# Editing a minibinder against a fungal CxC2-like domain

The target is a CxC2-like cysteine cluster KDZ transposase-associated domain-containing protein from Sphaerobolus stellatus, possibly just one domain of it.

Target sequence: MYEQEVPLEELQCCIRCDSTAACFDCMDCDLPGLYCRECLLHSHRFLPCHHVRKWTGEMFTSTTLVALGLVFTMGHNGDPCPHIYSDGGPQEMIFVDTNGIHEVKVGWCWCAKARSPTLQLFASHYFPASMLRPRNAFKFRVLKYFQMLNNVARTTPWDFVDTMTRLTNIINPRSLPVSRV

Starting binder, 65 residues: MKEEEIAEIRLKLFKAYSEESEEVDKKNDKDSLVKTLSLPLKFFPGDVEKFVKAFEELEEEEEEE

Computed backbone of the complex, before any changes:
């Protein structure tokens, strides 16, 4: 049986701060254990492409870092840019990584010397799907992975994206009619 | 001289890429992801990081003016 049976005491304690409010599991971290919401967000401020789930006391339910309040901020070592303007706030984007497709809210740097959004994404190793007003971005390693699969196995772009979609639905079924039971 | 010709060709390729990518990246959906995933192979089948570096250099030159 592959189910991880975690003792209730371990499920109650946050792996980072020992808080008894731990109920979040990261499915992509190698370190086993539950986080409280605050430690989950802090630990993932540079890892927007991780799938997470919430323990309800009886089962895990799907959630996302975005739904929990994560903003992937550009510059300022992960802190919000001090030059916040009223011109939109964090931008919703889709990020693609080797583990699937992720909804991300991006917080741009608006400082006077800030580069374009495209250049800010490049600095974090994300390739925006378009250069002026990107709505989607690919992690650099995803592009490399796809190019290799295309070369070796003639994987089409359609098949690759379909694979990423299926991986996302298996791990986080929010994009399908969620099982009501 | 030959380096200047390569730079001119590269600039034209980046502008064509930018124009085409804006035409296909319309929504946060599967169709847009499929179309935009294909573009780097079409315009730059090599190392993606070399493309990024060349584009950053182009943007810096435009900022100087």
């Amino acid at each position: 049986m592959y189910e991880q049976e975690v003792p209730l005491e371990e499920l109650q304690c946050c792996i980072r701060c020992d808080s008894t409010a731990a109920c979040f599991d990261c499915m992509d971290c190698d370190l086993p254990g539950l986080y409280c919401r605050e430690c989950l967000l802090h630990s993932h401020r540079f890892l927007p492409c991780h799938h997470v789930r919430k323990w309800t006391g009886e089962m895990f339910t799907s959630t996302t870092l975005v739904a929990l309040g994560l903003v992937f901020t550009m510059g300022h070592n992960g802190d919000p840019c001090p030059h916040i303007y009223s011109d939109g706030g964090p931008q919703e984007m889709i990020f693609v990584d080797t583990n699937g497709i992720h909804e991300v809210k991006v917080g741009w740097c608006w400082c006077a010397k800030a580069r374009s959004p495209t250049l800010q994404l490049f600095a974090s190793h994300y390739f925006p799907a378009s250069m002026l007003r990107p709505r989607n971005a690919f992690k650099f390693r995803v592009l490399k992975y796809f190019q290799m699969l295309n070369n070796v196995a003639r994987t089409t772009p359609w098949d690759f994206v379909d694979t990423m979609t299926r991986l996302t639905n298996i791990i986080n079924p929010r994009s399908l009619p969620v099982s009501r039971v | 001289m030959k380096e200047e010709e390569i730079a001119e060709i590269r600039l034209k390729l980046f502008k064509a890429y930018s124009e085409e990518s804006e035409e296909v990246d319309k929504k946060n959906d599967k169709d847009s992801l499929v179309k935009t995933l294909s573009l780097p192979l079409k315009f730059f089948p090599g190392d993606v990081e070399k493309f990024v570096k060349a584009f950053e250099e182009l943007e810096e030159e435009e900022e100087e003016e």

The binder has three helices. Helix 1 and the loop after it follow the target's A129 to N136 stretch. Helix 2 lies against a largely hydrophobic surface that includes target V96, F138, F146 and V161, while helix 3 runs past target K144, F140, F122, L119 and R115.

Every structure and outcome here is computed, not measured in a laboratory. Each candidate is built from the incumbent, the best design so far, and compared with it.

## 1. E22D and F43Y

Binder E22, in helix 1, hydrogen bonds to the backbone of target M131, L132 and R133 and rests against L132. F43, in helix 2, has no stable contact with the target.

Carrying E22D and F43Y, the binder is predicted to be stronger than the start, and it becomes the incumbent. D22 keeps the contacts with M131 and L132 but drops R133, and binder N28 gains a hydrogen bond to the target's R135 backbone. Y43 stays clear of the target. The shorter acid may suit this loop, but neither edit can be credited alone.

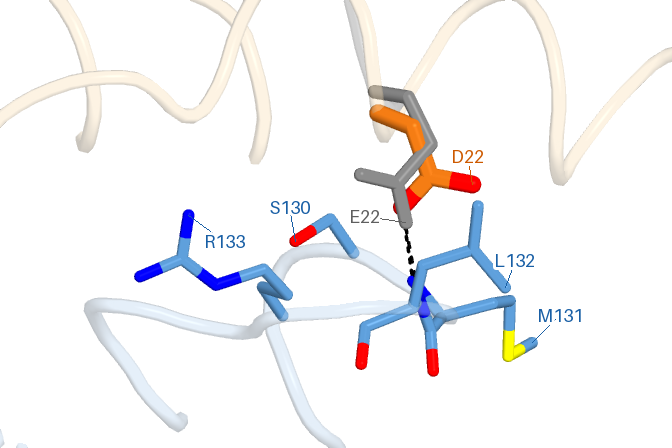
E22D beside target S130, M131, L132 and R133, with the old side chain gray, the new one orange and the target's residues blue. In every panel, a dashed line is a polar contact in that particular model; only those that persist from model to model count as bonds in the text.

## 2. D22W and K27L

Binder D22 hydrogen bonds to the backbone of target M131 and L132. K27, in the following loop, uses its own backbone to bond with target N136.

Together, these edits push predicted binding sharply downward. W22 leans on target A129 instead, L27 has no lasting contact, and the binder shifts. Tryptophan cannot accept hydrogen bonds as a carboxylate does, a plausible cause, though K27L may share the blame.

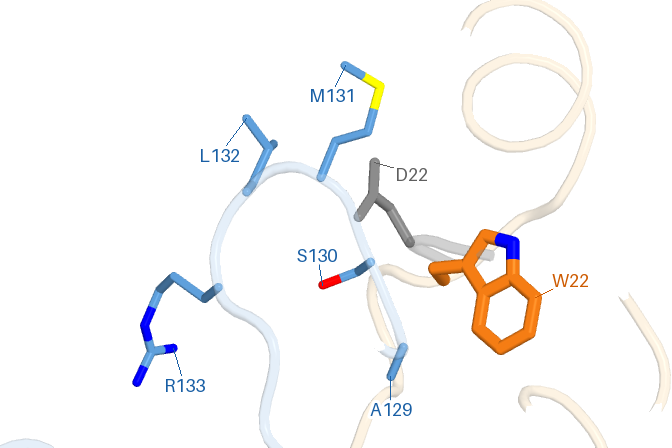
D22W beside the target's A129 to R133 stretch.

## 3. E60F

Binder E60, late in helix 3, forms a salt bridge with target R115.

The E60F variant, set against the incumbent, is a weaker binder in the model. F60 finds no steady partner, the pose moves, and distant D22 loses its bonds to target M131 and L132. That rearrangement may matter more than the missing salt bridge.

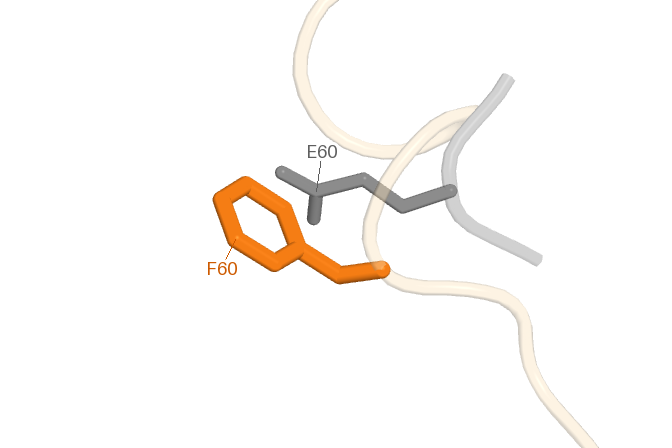
E60F, with the old binder overlaid on the new pose and no target residue near enough to draw.

## 4. D25I and E49R

Binder D25, in the loop, touches target A129 and S130 and hydrogen bonds to S130, N136 and the R135 backbone. E49, in helix 3, lies against target F140 and K144 and forms a salt bridge with K144.

With this pair, predicted affinity falls steeply. I25 still touches A129 and S130 but has no polar group to keep the hydrogen bonds. R49 stays on F140 and bonds to target H125, giving up K144, whose positive charge it now shares. Either loss could be costly.

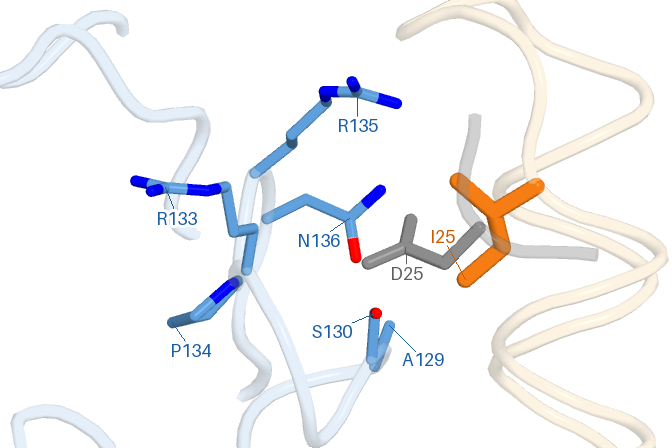
D25I among target A129, S130, R135 and N136.

## 5. D22N

This edit swaps acid for amide at binder D22, which bonds to the backbone of target M131 and L132.

Modelled with the target, the D22N variant seems about as good as the incumbent, which stays. N22 makes the same contacts, suggesting that a short hydrogen-bonding side chain is enough here, with or without a charge.

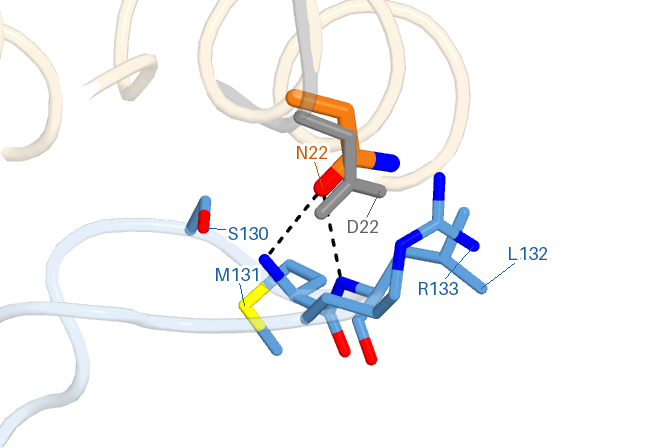
D22N next to target S130, M131, L132 and R133.

## 6. E63D

Binder E63, near the end of helix 3, forms a salt bridge with target R115.

The predicted interaction is essentially undisturbed by E63D, and the edit is not kept. The shorter D63 no longer holds R115. A salt bridge at the rim competes with water, so it may be worth little.

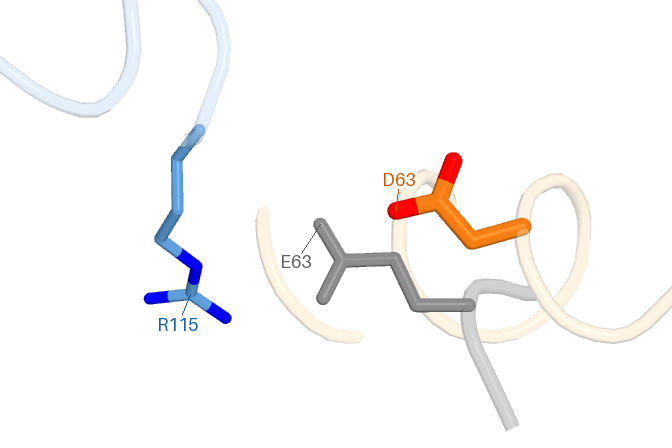
E63D and target R115.

## 7. E60P

Proline replaces binder E60, another salt-bridge partner of target R115.

Carrying E60P, the binder is probably no different from the incumbent, which remains in place. P60 only grazes R115, and a few contacts elsewhere are exchanged. Proline usually disrupts helices but may be tolerated this near the chain's end. Losing the salt bridge is therefore unlikely to explain E60F by itself.

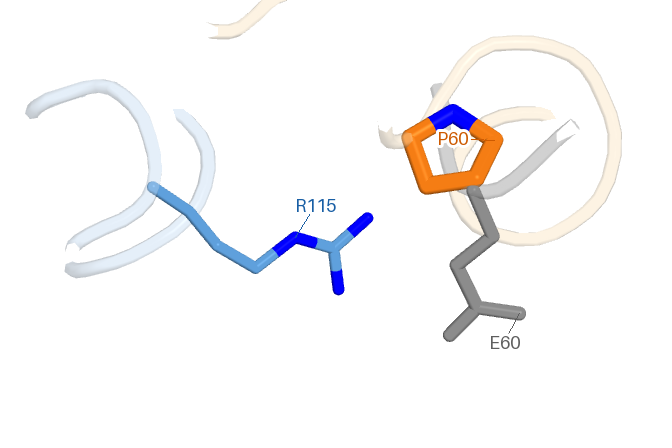
E60P and target R115.

## 8. S21H and N28F

Binder S21, in helix 1, sits against target S130. N28, in the loop, touches target I94 and hydrogen bonds to N136 and the R135 backbone.

These edits move computed binding downward. H21 loses S130, while F28 reaches target I94 and I101 at the price of its hydrogen bonds. The binder shifts, and K27 picks up salt bridges to target E92 and E103. The larger side chains may fit poorly along the target's loop, and the new contacts apparently do not compensate.

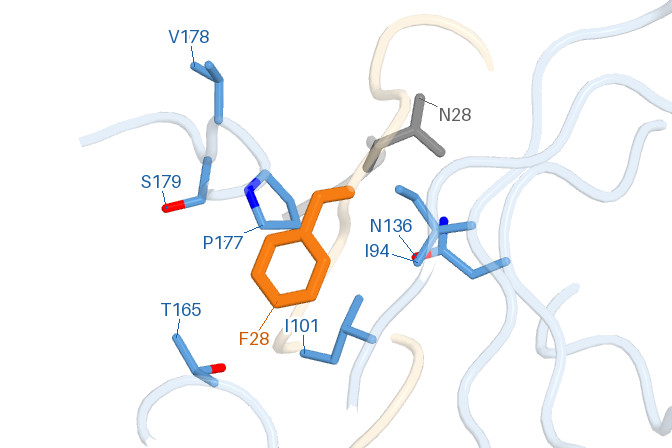
N28F near target I94, I101 and N136.

## 9. E56D

In the incumbent, binder E56 in helix 3 only brushes target R115, L119 and F122.

The E56D variant comes out as a roughly equivalent binder in the prediction and is not carried forward. D56 gains a salt bridge and a backbone hydrogen bond to R115 and rests on L119. Adding a charge pair with R115 seems to matter as little as removing one.

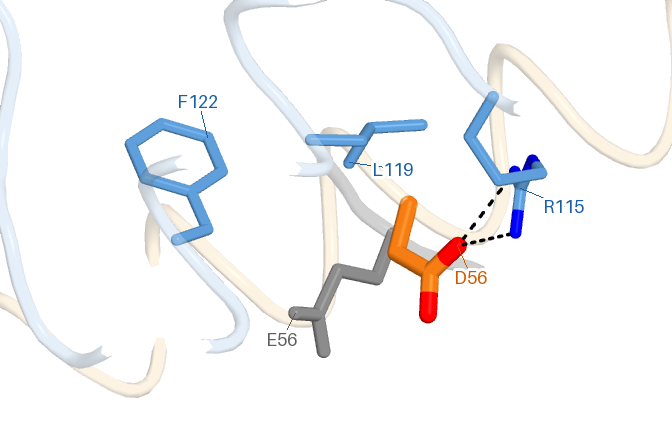
E56D with target R115, L119 and F122.

## 10. L33Q and V52M

Binder L33, in helix 2, nestles among target V96, N136, F138 and V161. V52, in helix 3, meets the rings of target F122, F127 and F140.

Predicted affinity goes down for this pair. Q33 hydrogen bonds to N136 but loses F138, and M52 keeps only F122. Both give up contact with aromatic rings, which likely outweighs the new polar bond.

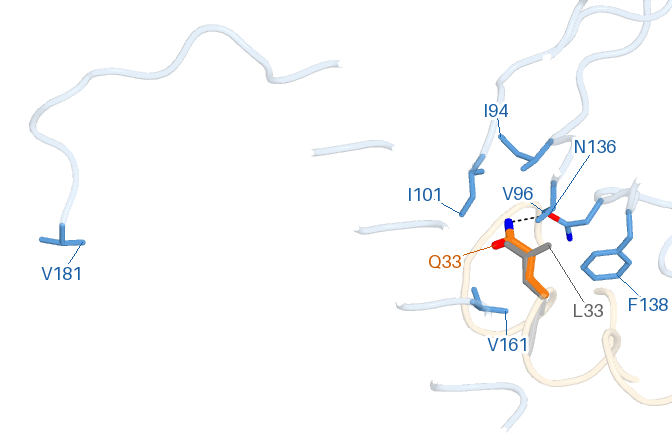
L33Q among target V96, N136, F138 and V161.

## 11. E60V and E63L

Binder E60 and E63 both form salt bridges with target R115, and both become hydrophobic here.

In the modelled complex, this variant appears to be a weaker binder. Neither new side chain settles on the target, the pose shifts, and helix 1 loses contacts with target S130 and M131. Each salt bridge is dispensable alone, so the cost may come from losing both or, as with E60F, from hydrophobic groups that have nowhere to pack.

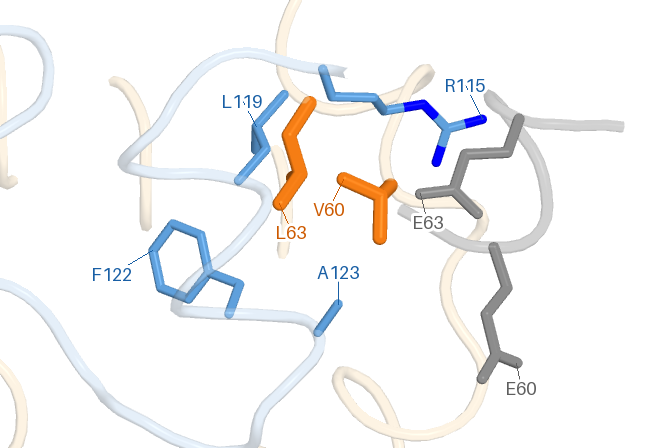
E60V and E63L near target R115, L119, F122 and A123, with the old binder overlaid on the new pose.

## 12. Y17I and V52W

Binder Y17, in helix 1, lies against target F127 and M131. V52 touches target F122, F127 and F140.

The predicted interaction is badly undermined by these edits. I17 retains only F127. W52 keeps F140 but leaves the other rings for target L143, K144 and Q147, and the binder moves. Tryptophan may be too large for valine's place, although the loss at position 17 could also contribute.

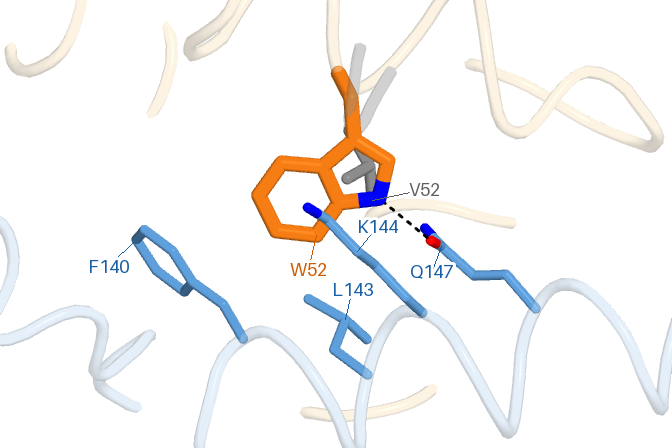
V52W with target F140, L143, K144 and Q147, and the old binder overlaid on the new pose.

## 13. Y17L and V52T

The same binder positions change: Y17, on target F127 and M131, and V52, on target F122, F127 and F140.

Carrying Y17L and V52T, the binder is expected to be weaker than the incumbent. L17 adds target F122 and S130 to the old contacts, while T52 touches F140 and K144 in a shifted pose. Threonine is about valine's size, so its polarity may be unwelcome among the rings, but the two edits cannot be separated.

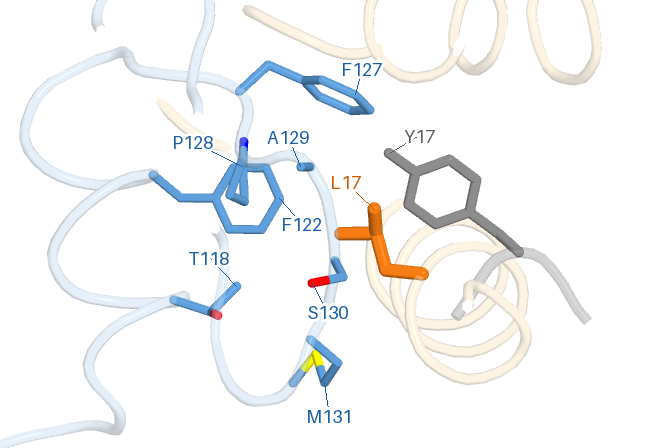
Y17L near target F122, F127, S130 and M131.

## 14. L33A

Alanine replaces binder L33, which sits among target V96, N136, F138 and V161.

On its own, L33A drives predicted binding far down. A33 scarcely reaches V161, and binder D25, K27 and N28 lose contacts too. Leucine probably both fills a hydrophobic hollow and steadies the neighbouring loop. This also fits the L33Q pair, where a polar replacement lets go of F138.

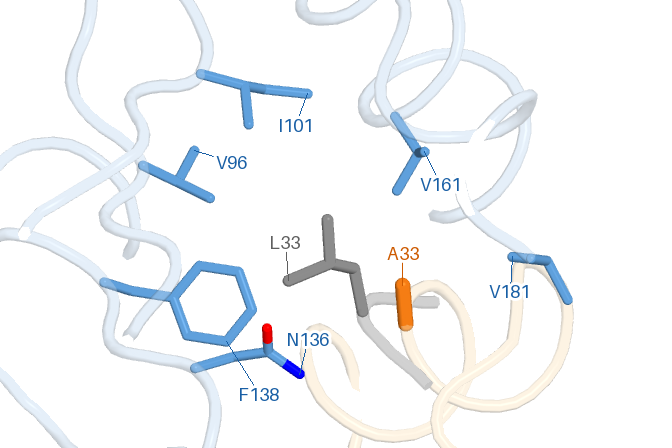
L33A among target V96, N136, F138 and V161.

## 15. K30E and V52F

Binder K30, in helix 2, lies against target W158, V161 and D162 and forms a salt bridge with D162. V52 meets target F122, F127 and F140.

Set against the incumbent, this variant is predicted to be a far weaker binder. The model cannot place it reliably, so there are no new contacts to interpret. E30 could repel D162 and F52 could crowd the rings, but both ideas rest on chemistry alone.

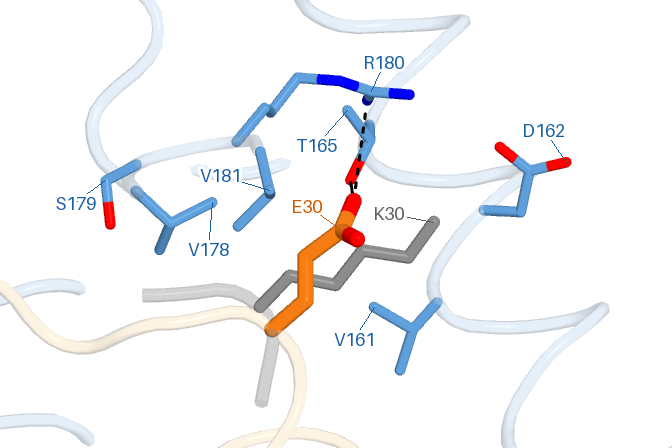
K30E near target V161, D162 and T165.

## 16. F55Y

Binder F55, in helix 3, rests on target L119 and F122. The edit adds a hydroxyl to its ring.

Predicted affinity rises sharply with F55Y, and this candidate becomes the incumbent. Y55 touches the same residues, so its own contacts do not explain the gain. Elsewhere, binder F14 meets target F122 and Y17 hydrogen bonds to the backbone of target P128 and A129, while binder K30, V48 and F51 give up some packing. Helix 1 may be better seated, though the P128 bond also appears in weaker candidates.

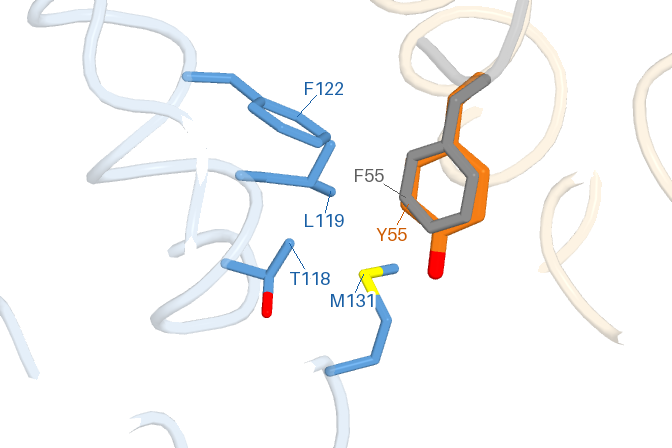
F55Y with target T118, L119, F122 and M131.

## 17. T36L

Binder T36, in helix 2, touches target A129 and F138.

Modelled in the complex, the T36L variant looks weaker than the new incumbent and is dropped. L36 keeps both contacts and adds target N136, but binder K27 loses its bond to N136 and N28 its bond to the R135 backbone. The extra bulk probably crowds the place where the binder's loop meets the target.

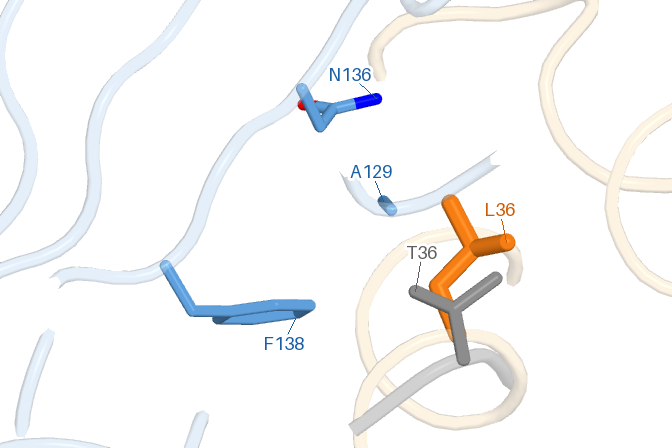
T36L with target A129, N136 and F138.

## What this target wants

The best design is candidate 16, carrying E22D, F43Y and F55Y. It is predicted to bind far better than the start, with a confidently modelled interface.

Final sequence: MKEEEIAEIRLKLFKAYSEESDEVDKKNDKDSLVKTLSLPLKYFPGDVEKFVKAYEELEEEEEEE

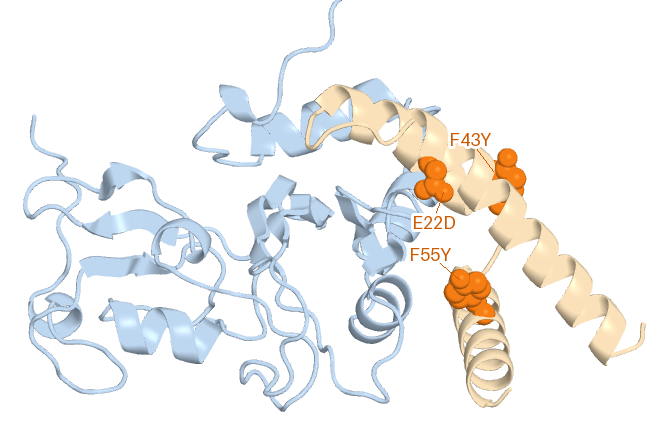
The final complex, with the target pale blue, the binder pale orange and the side chains that differ from the start as orange spheres.

The predictions favor a hydrophobic anchor at binder position 33, where leucine fills the space by target V96, F138 and V161 and alanine is very costly. Binder V34, L37 and L41 extend that surface, though they remain untested. Position 36 does better with threonine than with the bulkier leucine.

Around target F122 and F127, they favor tyrosine at binder 55, and keeping Y17 and the compact, nonpolar V52. Every replacement at 17 or 52 fares worse, but always alongside a second edit.

Along the target's A129 to N136 stretch, small polar side chains appear to suit: aspartate or asparagine at binder 22 and, on evidence from paired edits, S21, D25 and N28. The same caveat applies to keeping binder K30 opposite target D162 and E49 opposite target K144. Individual salt bridges to target R115 seem optional.

The models argue against trading the loop's hydrogen bonds for hydrophobic bulk, reversing those paired charges, or hanging greasy side chains on the end of helix 3 where they have nothing to touch.